# Shaping a minibinder for ribosomal protein mL53

The target is mL53, a protein of the large mitochondrial ribosomal subunit, here from mealybugs (Pseudococcidae).

Target sequence: MALKYTGTGTRSGGIYHAIKKQLDLLNLEPAKRITFQFDPFGDNALSMRHFLFIINGKQAWKTNPNCRIKTEIVCDRREPTIDVALNNGESILFKCRHFDHLDMIKLFNKYITVLAPKPVEVTPTAIQSKIIRKSAKK

Starting 93-residue minibinder: QYPYSKEELLKGYENYLETLEFLEKIKGKKDKKLKKAIKRAKRIIKLLKKSNPKPEDIKKISDKYIAKGKNGPMTDEIRELYDKELEELLKKN

This is the structural model for those sequences.
Amino acid sequence: MALKYTGTGTRSGGIYHAIKKQLDLLNLEPAKRITFQFDPFGDNALSMRHFLFIINGKQAWKTNPNCRIKTEIVCDRREPTIDVALNNGESILFKCRHFDHLDMIKLFNKYITVLAPKPVEVTPTAIQSKIIRKSAKK
Amino acid sequence: QYPYSKEELLKGYENYLETLEFLEKIKGKKDKKLKKAIKRAKRIIKLLKKSNPKPEDIKKISDKYIAKGKNGPMTDEIRELYDKELEELLKKN
Repeated sequence: MALKYTGTGTRSGGIYHAIKKQLDLLNLEPAKRITFQFDPFGDNALSMRHFLFIINGKQAWKTNPNCRIKTEIVCDRREPTIDVALNNGESILFKCRHFDHLDMIKLFNKYITVLAPKPVEVTPTAIQSKIIRKSAKK
Repeated sequence: QYPYSKEELLKGYENYLETLEFLEKIKGKKDKKLKKAIKRAKRIIKLLKKSNPKPEDIKKISDKYIAKGKNGPMTDEIRELYDKELEELLKKN
């Protein structure tokens, strides 16, 4: 029996609304395969798990039922990554040590969703595999 | 820099279990390897809650299997071996 996931906290409306807004834009059509690689014991594992839940959700699935979602669980506490293989043969690698799941949805929309052939409200600008990580942390 | 503590392992295994249970929900309940991993994780969580292992013994097991993973991603087989050795340690303590 497959029911919708219910990972909402219900008491944090601002975060929920921001997530919902980005989730409504999410379009997996340009993606052929999305590979999550992370250590459930490592840094940022909770955020990776939340985005994994989002990408496997019914709303995302409807945008591209043929997109393959792969999960590789590792045990060496390496930096979590999301590798998006595009239909055009290119790929984009997100290094996710410092991103929460809202950040991940926003980045996906900025660099993958905009490639969809449907009407896109955000203009395509300098999109390429330049994103290694969003935060400049040391 | 906390040493390999019971509490850290418990938190990690709880997150691991939640990840595995979500994957089972997505894939359906016919993946026997996934079912076995879930059962192992549940047993280890239960044992962690009621045992009192020495941190140095946990560290010895962890270092052994972390070293095996340094040159590439740790596989399900390595995780299974780690889990079995940890389970035996926890049963003794």

The target's site spans a helix (R49, L52, F53, N56), strands (F38, T71, I73) and loops (D39 to F41, V74 to R78). The binder meets it with its first helix and a later loop. All structures and outcomes here are computed predictions, not laboratory measurements.

Each round alters the parent, the best design so far. Residues below are the binder's unless labelled as the target's.

## Round 1

Q: What do F22L/K27Q/P73Q do?

A: They are predicted to strengthen binding and are kept. The smaller L22 holds target L52 and F53, trading target N56 for R49. Unlike proline, Q73 can donate hydrogen bonds, and it forms one with target E72, while Q27 makes no lasting contact. Nearby backbone gains bonds to target C75 and R78, although N15 loses its bond to target R49.

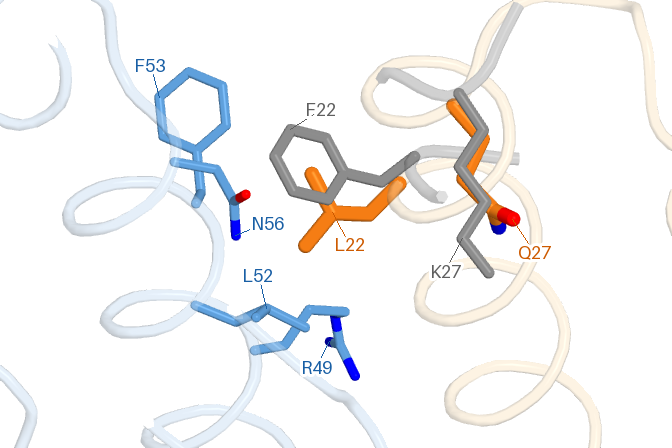
F22L/K27Q with target R49, L52, F53 and N56, showing old side chains in gray, new ones in orange and target residues in blue. Each close-up shows one of several predicted models, with close polar atoms joined by dashes; the text counts only contacts that most of the models share.

## Round 2

Q: How do N71F/Q73N/R79E fare?

A: The predicted loss is large, with no reliable placement of the binder. The shorter N73 may fail to reach target E72, and E79 reverses a charge, but neither effect is isolated.

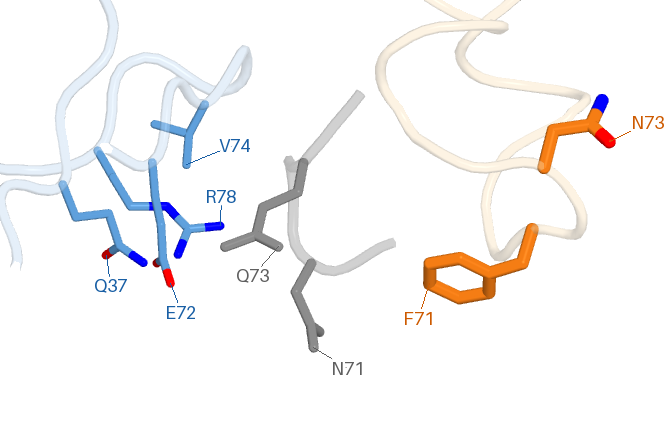
N71F/Q73N laid onto the parent's pose, with target E72, V74 and R78.

## Round 3

Q: What about the aromatic exchanges Y13F/Y16W?

A: They are predicted to weaken binding sharply, leaving the pose uncertain. Both tyrosines rest on target F41, and Y16 also on target P40. Tryptophan may be too bulky here, or the Y13 hydroxyl may matter.

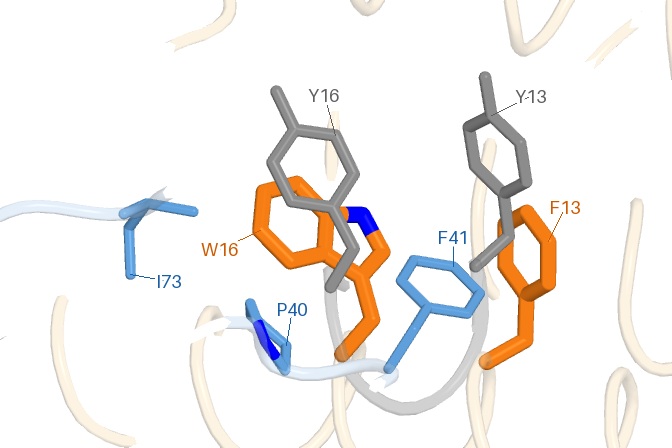
Y13F/Y16W with target P40, F41 and I73.

## Round 4

Q: What follows from L22F/L23I?

A: The predicted effect is strongly negative, and no dependable complex emerges. Leucine at 22 lies against target R49, L52 and F53, while L23 skims target L52 and T71. The starting design accommodates F22, so the β-branched isoleucine, less suited to helices, may contribute.

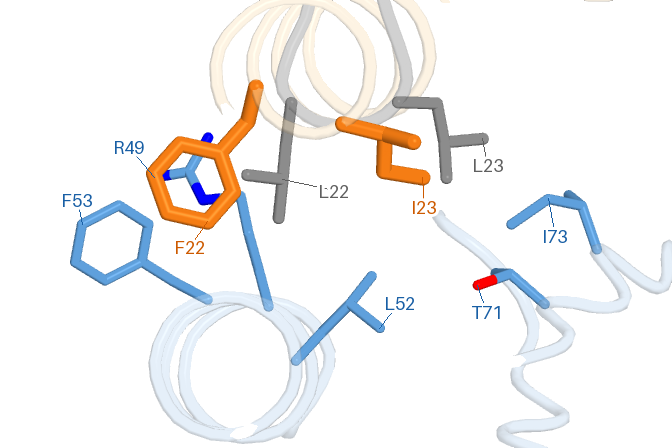
L22F/L23I with target R49, L52, F53 and T71.

## Round 5

Q: Where do Y16F/I66L/Y82N lead?

A: To a predicted gain and a new parent. F16 keeps target P40 and F41 and adds target I73. L66 settles against target C75, which isoleucine only grazes, and position 82 stays off the interface. Closer nonpolar packing is a plausible reason.

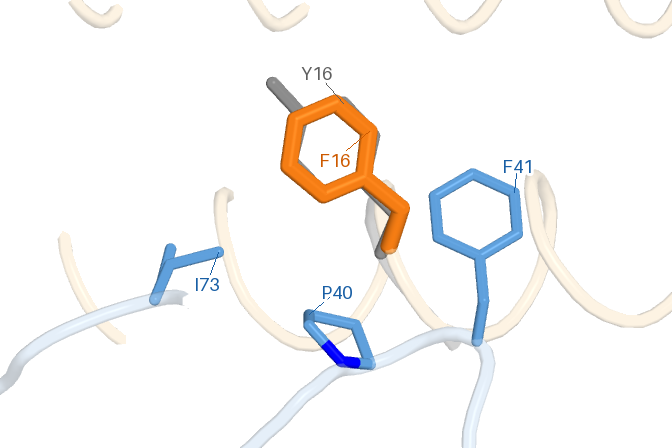
Y16F with target P40, F41 and I73.

## Round 6

Q: What happens with Y13F/T19A/Q73E?

A: Predicted binding weakens greatly, with no trustworthy pose. Alanine offers less surface than T19 lays against target F38 and P40, and E73 would put an acid beside target E72. Y13F also recurs from round 3, again in company.

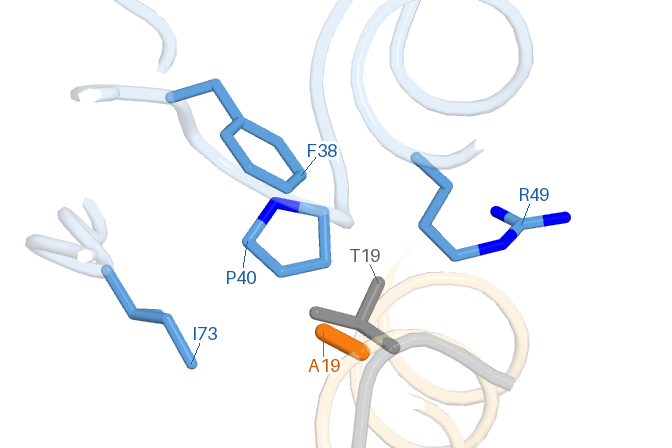
T19A laid onto the parent's pose, with target F38, P40, R49 and I73.

## Round 7

Q: And with Y13R/Q73E/M74V?

A: A large predicted loss follows, and the binder docks differently. Position 13 releases target F41, position 73 loses target E72 and V74, and position 74 moves from target C75 to N56. Removing a ring and introducing charge repulsion could both unsettle the parent's arrangement.

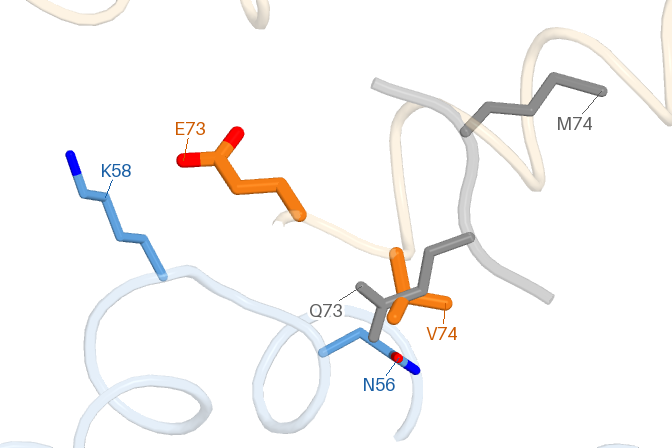
Q73E/M74V with target N56 and K58, the parent laid onto the new pose.

## Round 8

Q: What is the effect of F16Y/K68L/Q73Y?

A: The predicted effect is positive, and this becomes the parent. Nonpolar L68 reaches target C75, where lysine has no steady partner. Y73 gives up target E72 to lie on target I73 and pair with its backbone, while Y16 keeps target P40 and I73.

The pose shifts, bringing Y4 and L9 onto target F41 and the Y2 backbone to target R77, as L66 leaves target C75. Wider nonpolar coverage may outweigh the contacts lost.

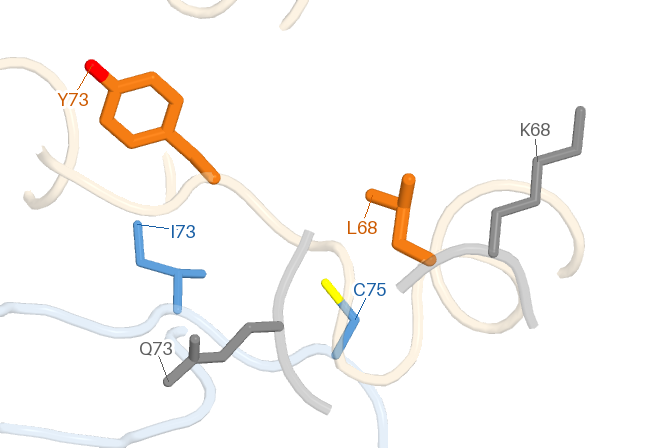
K68L/Q73Y with target I73 and C75, the previous parent laid onto the new pose.

## Round 9

Q: How do E18Q/E77D/E80D turn out?

A: They are predicted to weaken binding considerably. Neutral Q18 replaces the salt bridge to target R49 with a hydrogen bond. D80 preserves a bridge to target R68, and D77 loses only a faint contact. The missing charge at 18 is thus a likely contributor, though Y2 also releases target R77.

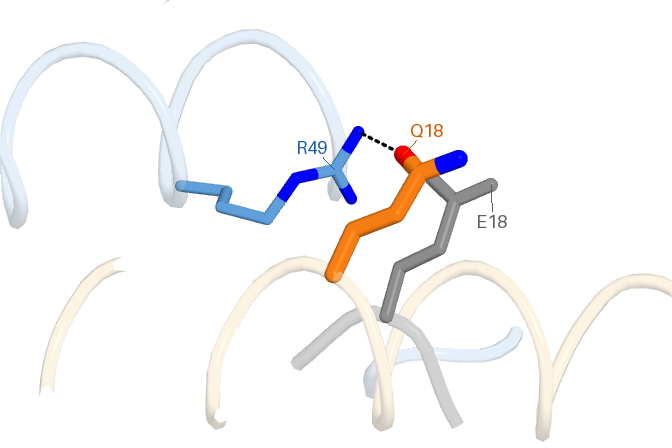
E18Q with target R49.

## Round 10

Q: What comes of Y2F/E18M/K70I?

A: The predicted loss is large. M18 touches target R49 but cannot pair with its charge. The binder shifts, losing backbone bonds from position 2 to target R77 and from G69 to target C75. Removing the positive K70 from beside target R78 apparently does not compensate.

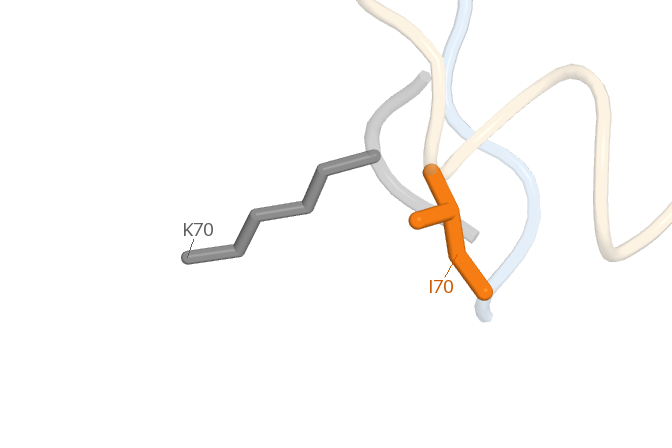
K70I, with the parent laid onto the new pose.

## Round 11

Q: What do E8Y/Y13A/I78L bring?

A: A strongly negative predicted effect, in a different pose. Y8 gains packing on target F41, A13 loses it, and L78 drops marginal contacts. A ring at 8 seems unable to stand in for the one at 13.

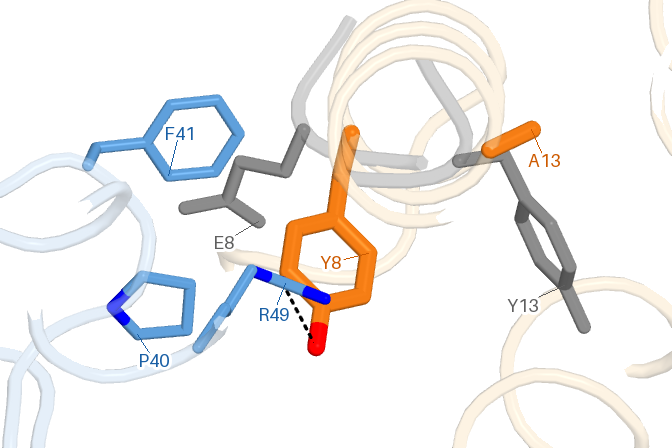
E8Y/Y13A with target P40, F41 and R49, the parent laid onto the new pose.

## Round 12

Q: How does the design respond to I26L/T75S?

A: Predicted binding strengthens, and both substitutions carry forward. L26 keeps target N56 and adds target L52, while L20 gains target I73. S75 gives up threonine's packing and hydrogen bonds with target T71, so better seating of the helix may offset a looser loop.

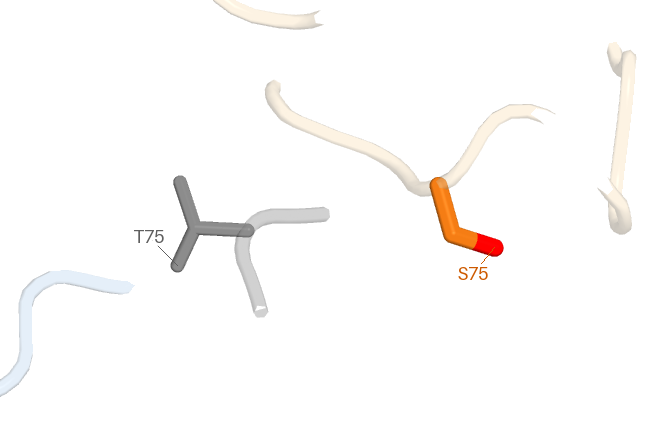
T75S, with the previous parent laid onto the new pose.

## Round 13

Q: What about Y2Q/G69W?

A: The pair is predicted to weaken binding severely, and the binder finds no convincing position. In the parent, the Y2 backbone bonds to target R77, and G69 pairs with the backbone of target C75. That close approach may leave no room for tryptophan.

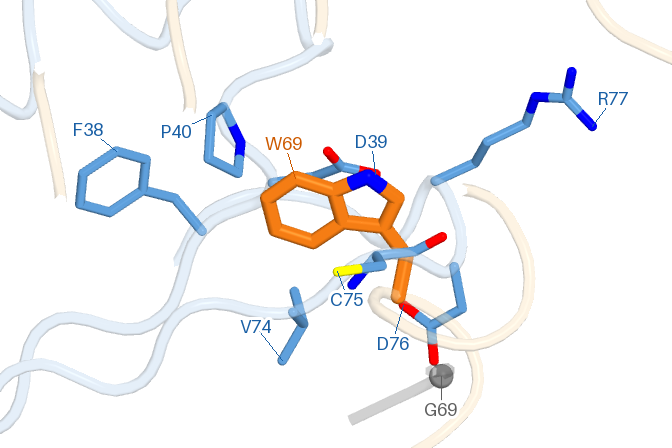
G69W laid onto the parent's pose, with target D39, V74, C75 and R77.

## Round 14

Q: Where do L9N/L22F/L23F take the design?

A: To a predicted loss, with the binder repositioned. Polar N9 scarcely reaches target F41, leucine's partner. Position 22 leaves target R49 for a patch including target Y16, H50 and I54, and position 23 moves from target T71 to F53 and G57. The larger rings may fit the parent's seat poorly.

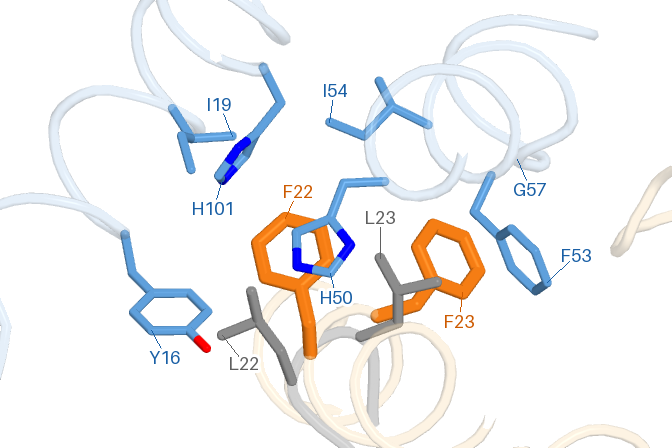
L22F/L23F with target Y16, H50, F53, I54 and G57, the parent laid onto the new pose.

## Round 15

Q: What results from L22F/K59I/Y73E?

A: The predicted effect is strongly negative, and the pose is unresolved. E73 swaps the ring on nonpolar target I73 for a charge, and F22 adds bulk by target R49. Either seems a likelier cause than replacing K59, which has no steady target contact.

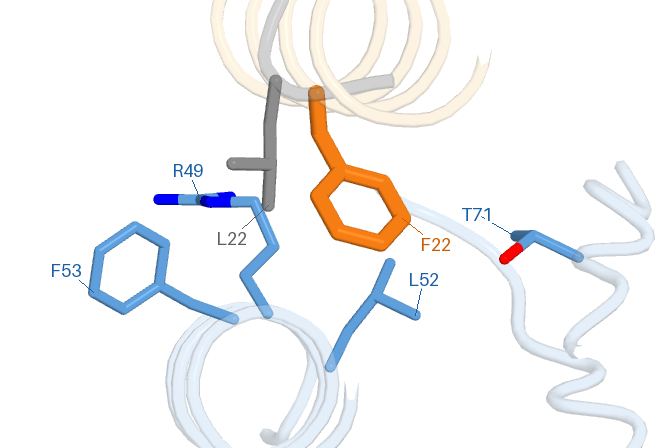
L22F laid onto the parent's pose, with target R49, L52, F53 and T71.

## Round 16

Q: How do T19D/L26H/L68A fare?

A: They bring a large predicted loss and no reliable pose. T19 lies against target F38, R49 and I73, L26 against target L52 and N56, and L68 against target C75. A partly buried charge, a polar ring and a shortened side chain could each erode this packing.

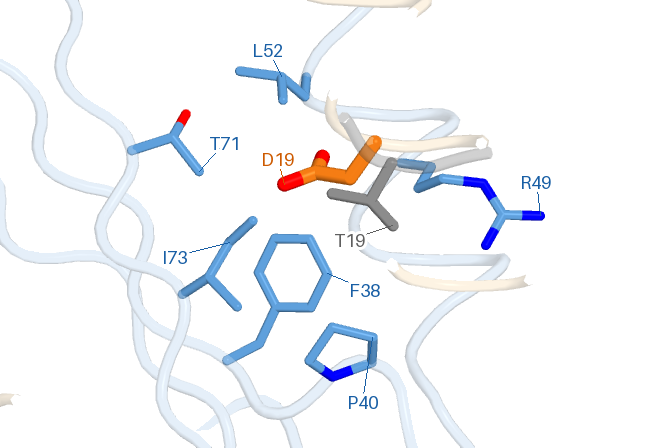
T19D laid onto the parent's pose, with target F38, R49 and I73.

## Round 17

Q: What do E18K/L26I do?

A: Predicted binding falls steeply. K18 loses the salt bridge to target R49 and probably repels it. As the binder shifts, position 26 moves from target L52 and N56 to target I19 and K20, and Y2 and Y4 lose their bonds to target R77. Earlier parents tolerate I26, which points toward the charge reversal.

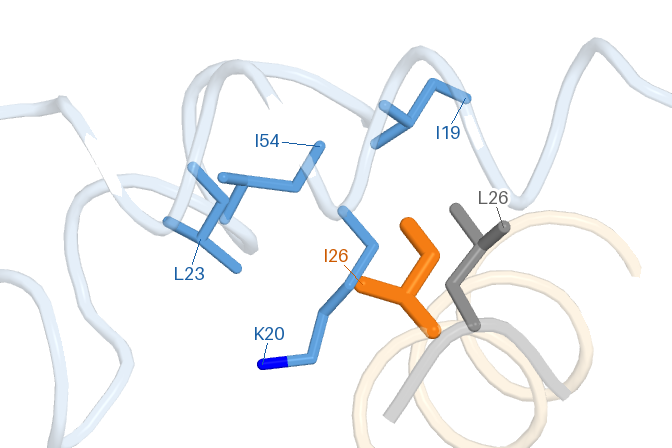
L26I with target I19, K20, L23 and I54, the parent laid onto the new pose.

## What this target wants

The best design comes from round 12 and is predicted to bind far better than the start. It carries F22L/I26L/K27Q/I66L/K68L/P73Y/T75S/Y82N.

Final sequence: QYPYSKEELLKGYENYLETLELLEKLQGKKDKKLKKAIKRAKRIIKLLKKSNPKPEDIKKISDKYLALGKNGYMSDEIRELNDKELEELLKKN

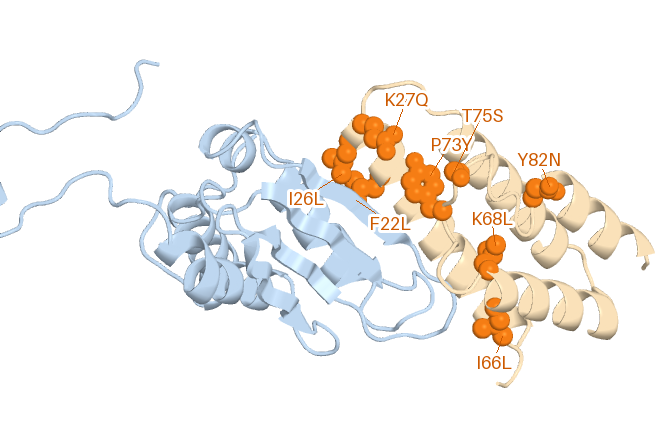
The final complex, with the target pale blue, the binder pale orange and side chains that differ from the start as orange spheres.

Because substitutions always come in groups, preferences at single positions are inferences. The predictions favor aromatic and nonpolar cover for target F41, supplied by Y4, L9, Y13 and Y65. Along the first helix, they favor tyrosine or phenylalanine at 16 against target P40 and I73, threonine at 19, leucines at 20, 22, 23 and 26, and a negative E18 facing target R49. Further along, they favor L68 on target C75 and Y73 on target I73, with G69 and G72 bonding to the target's backbone.

The predictions disfavor designs that neutralize or reverse E18, replace Y13, put an acid at 19 or 73, return phenylalanine to 22, or place tryptophan at 16 or 69.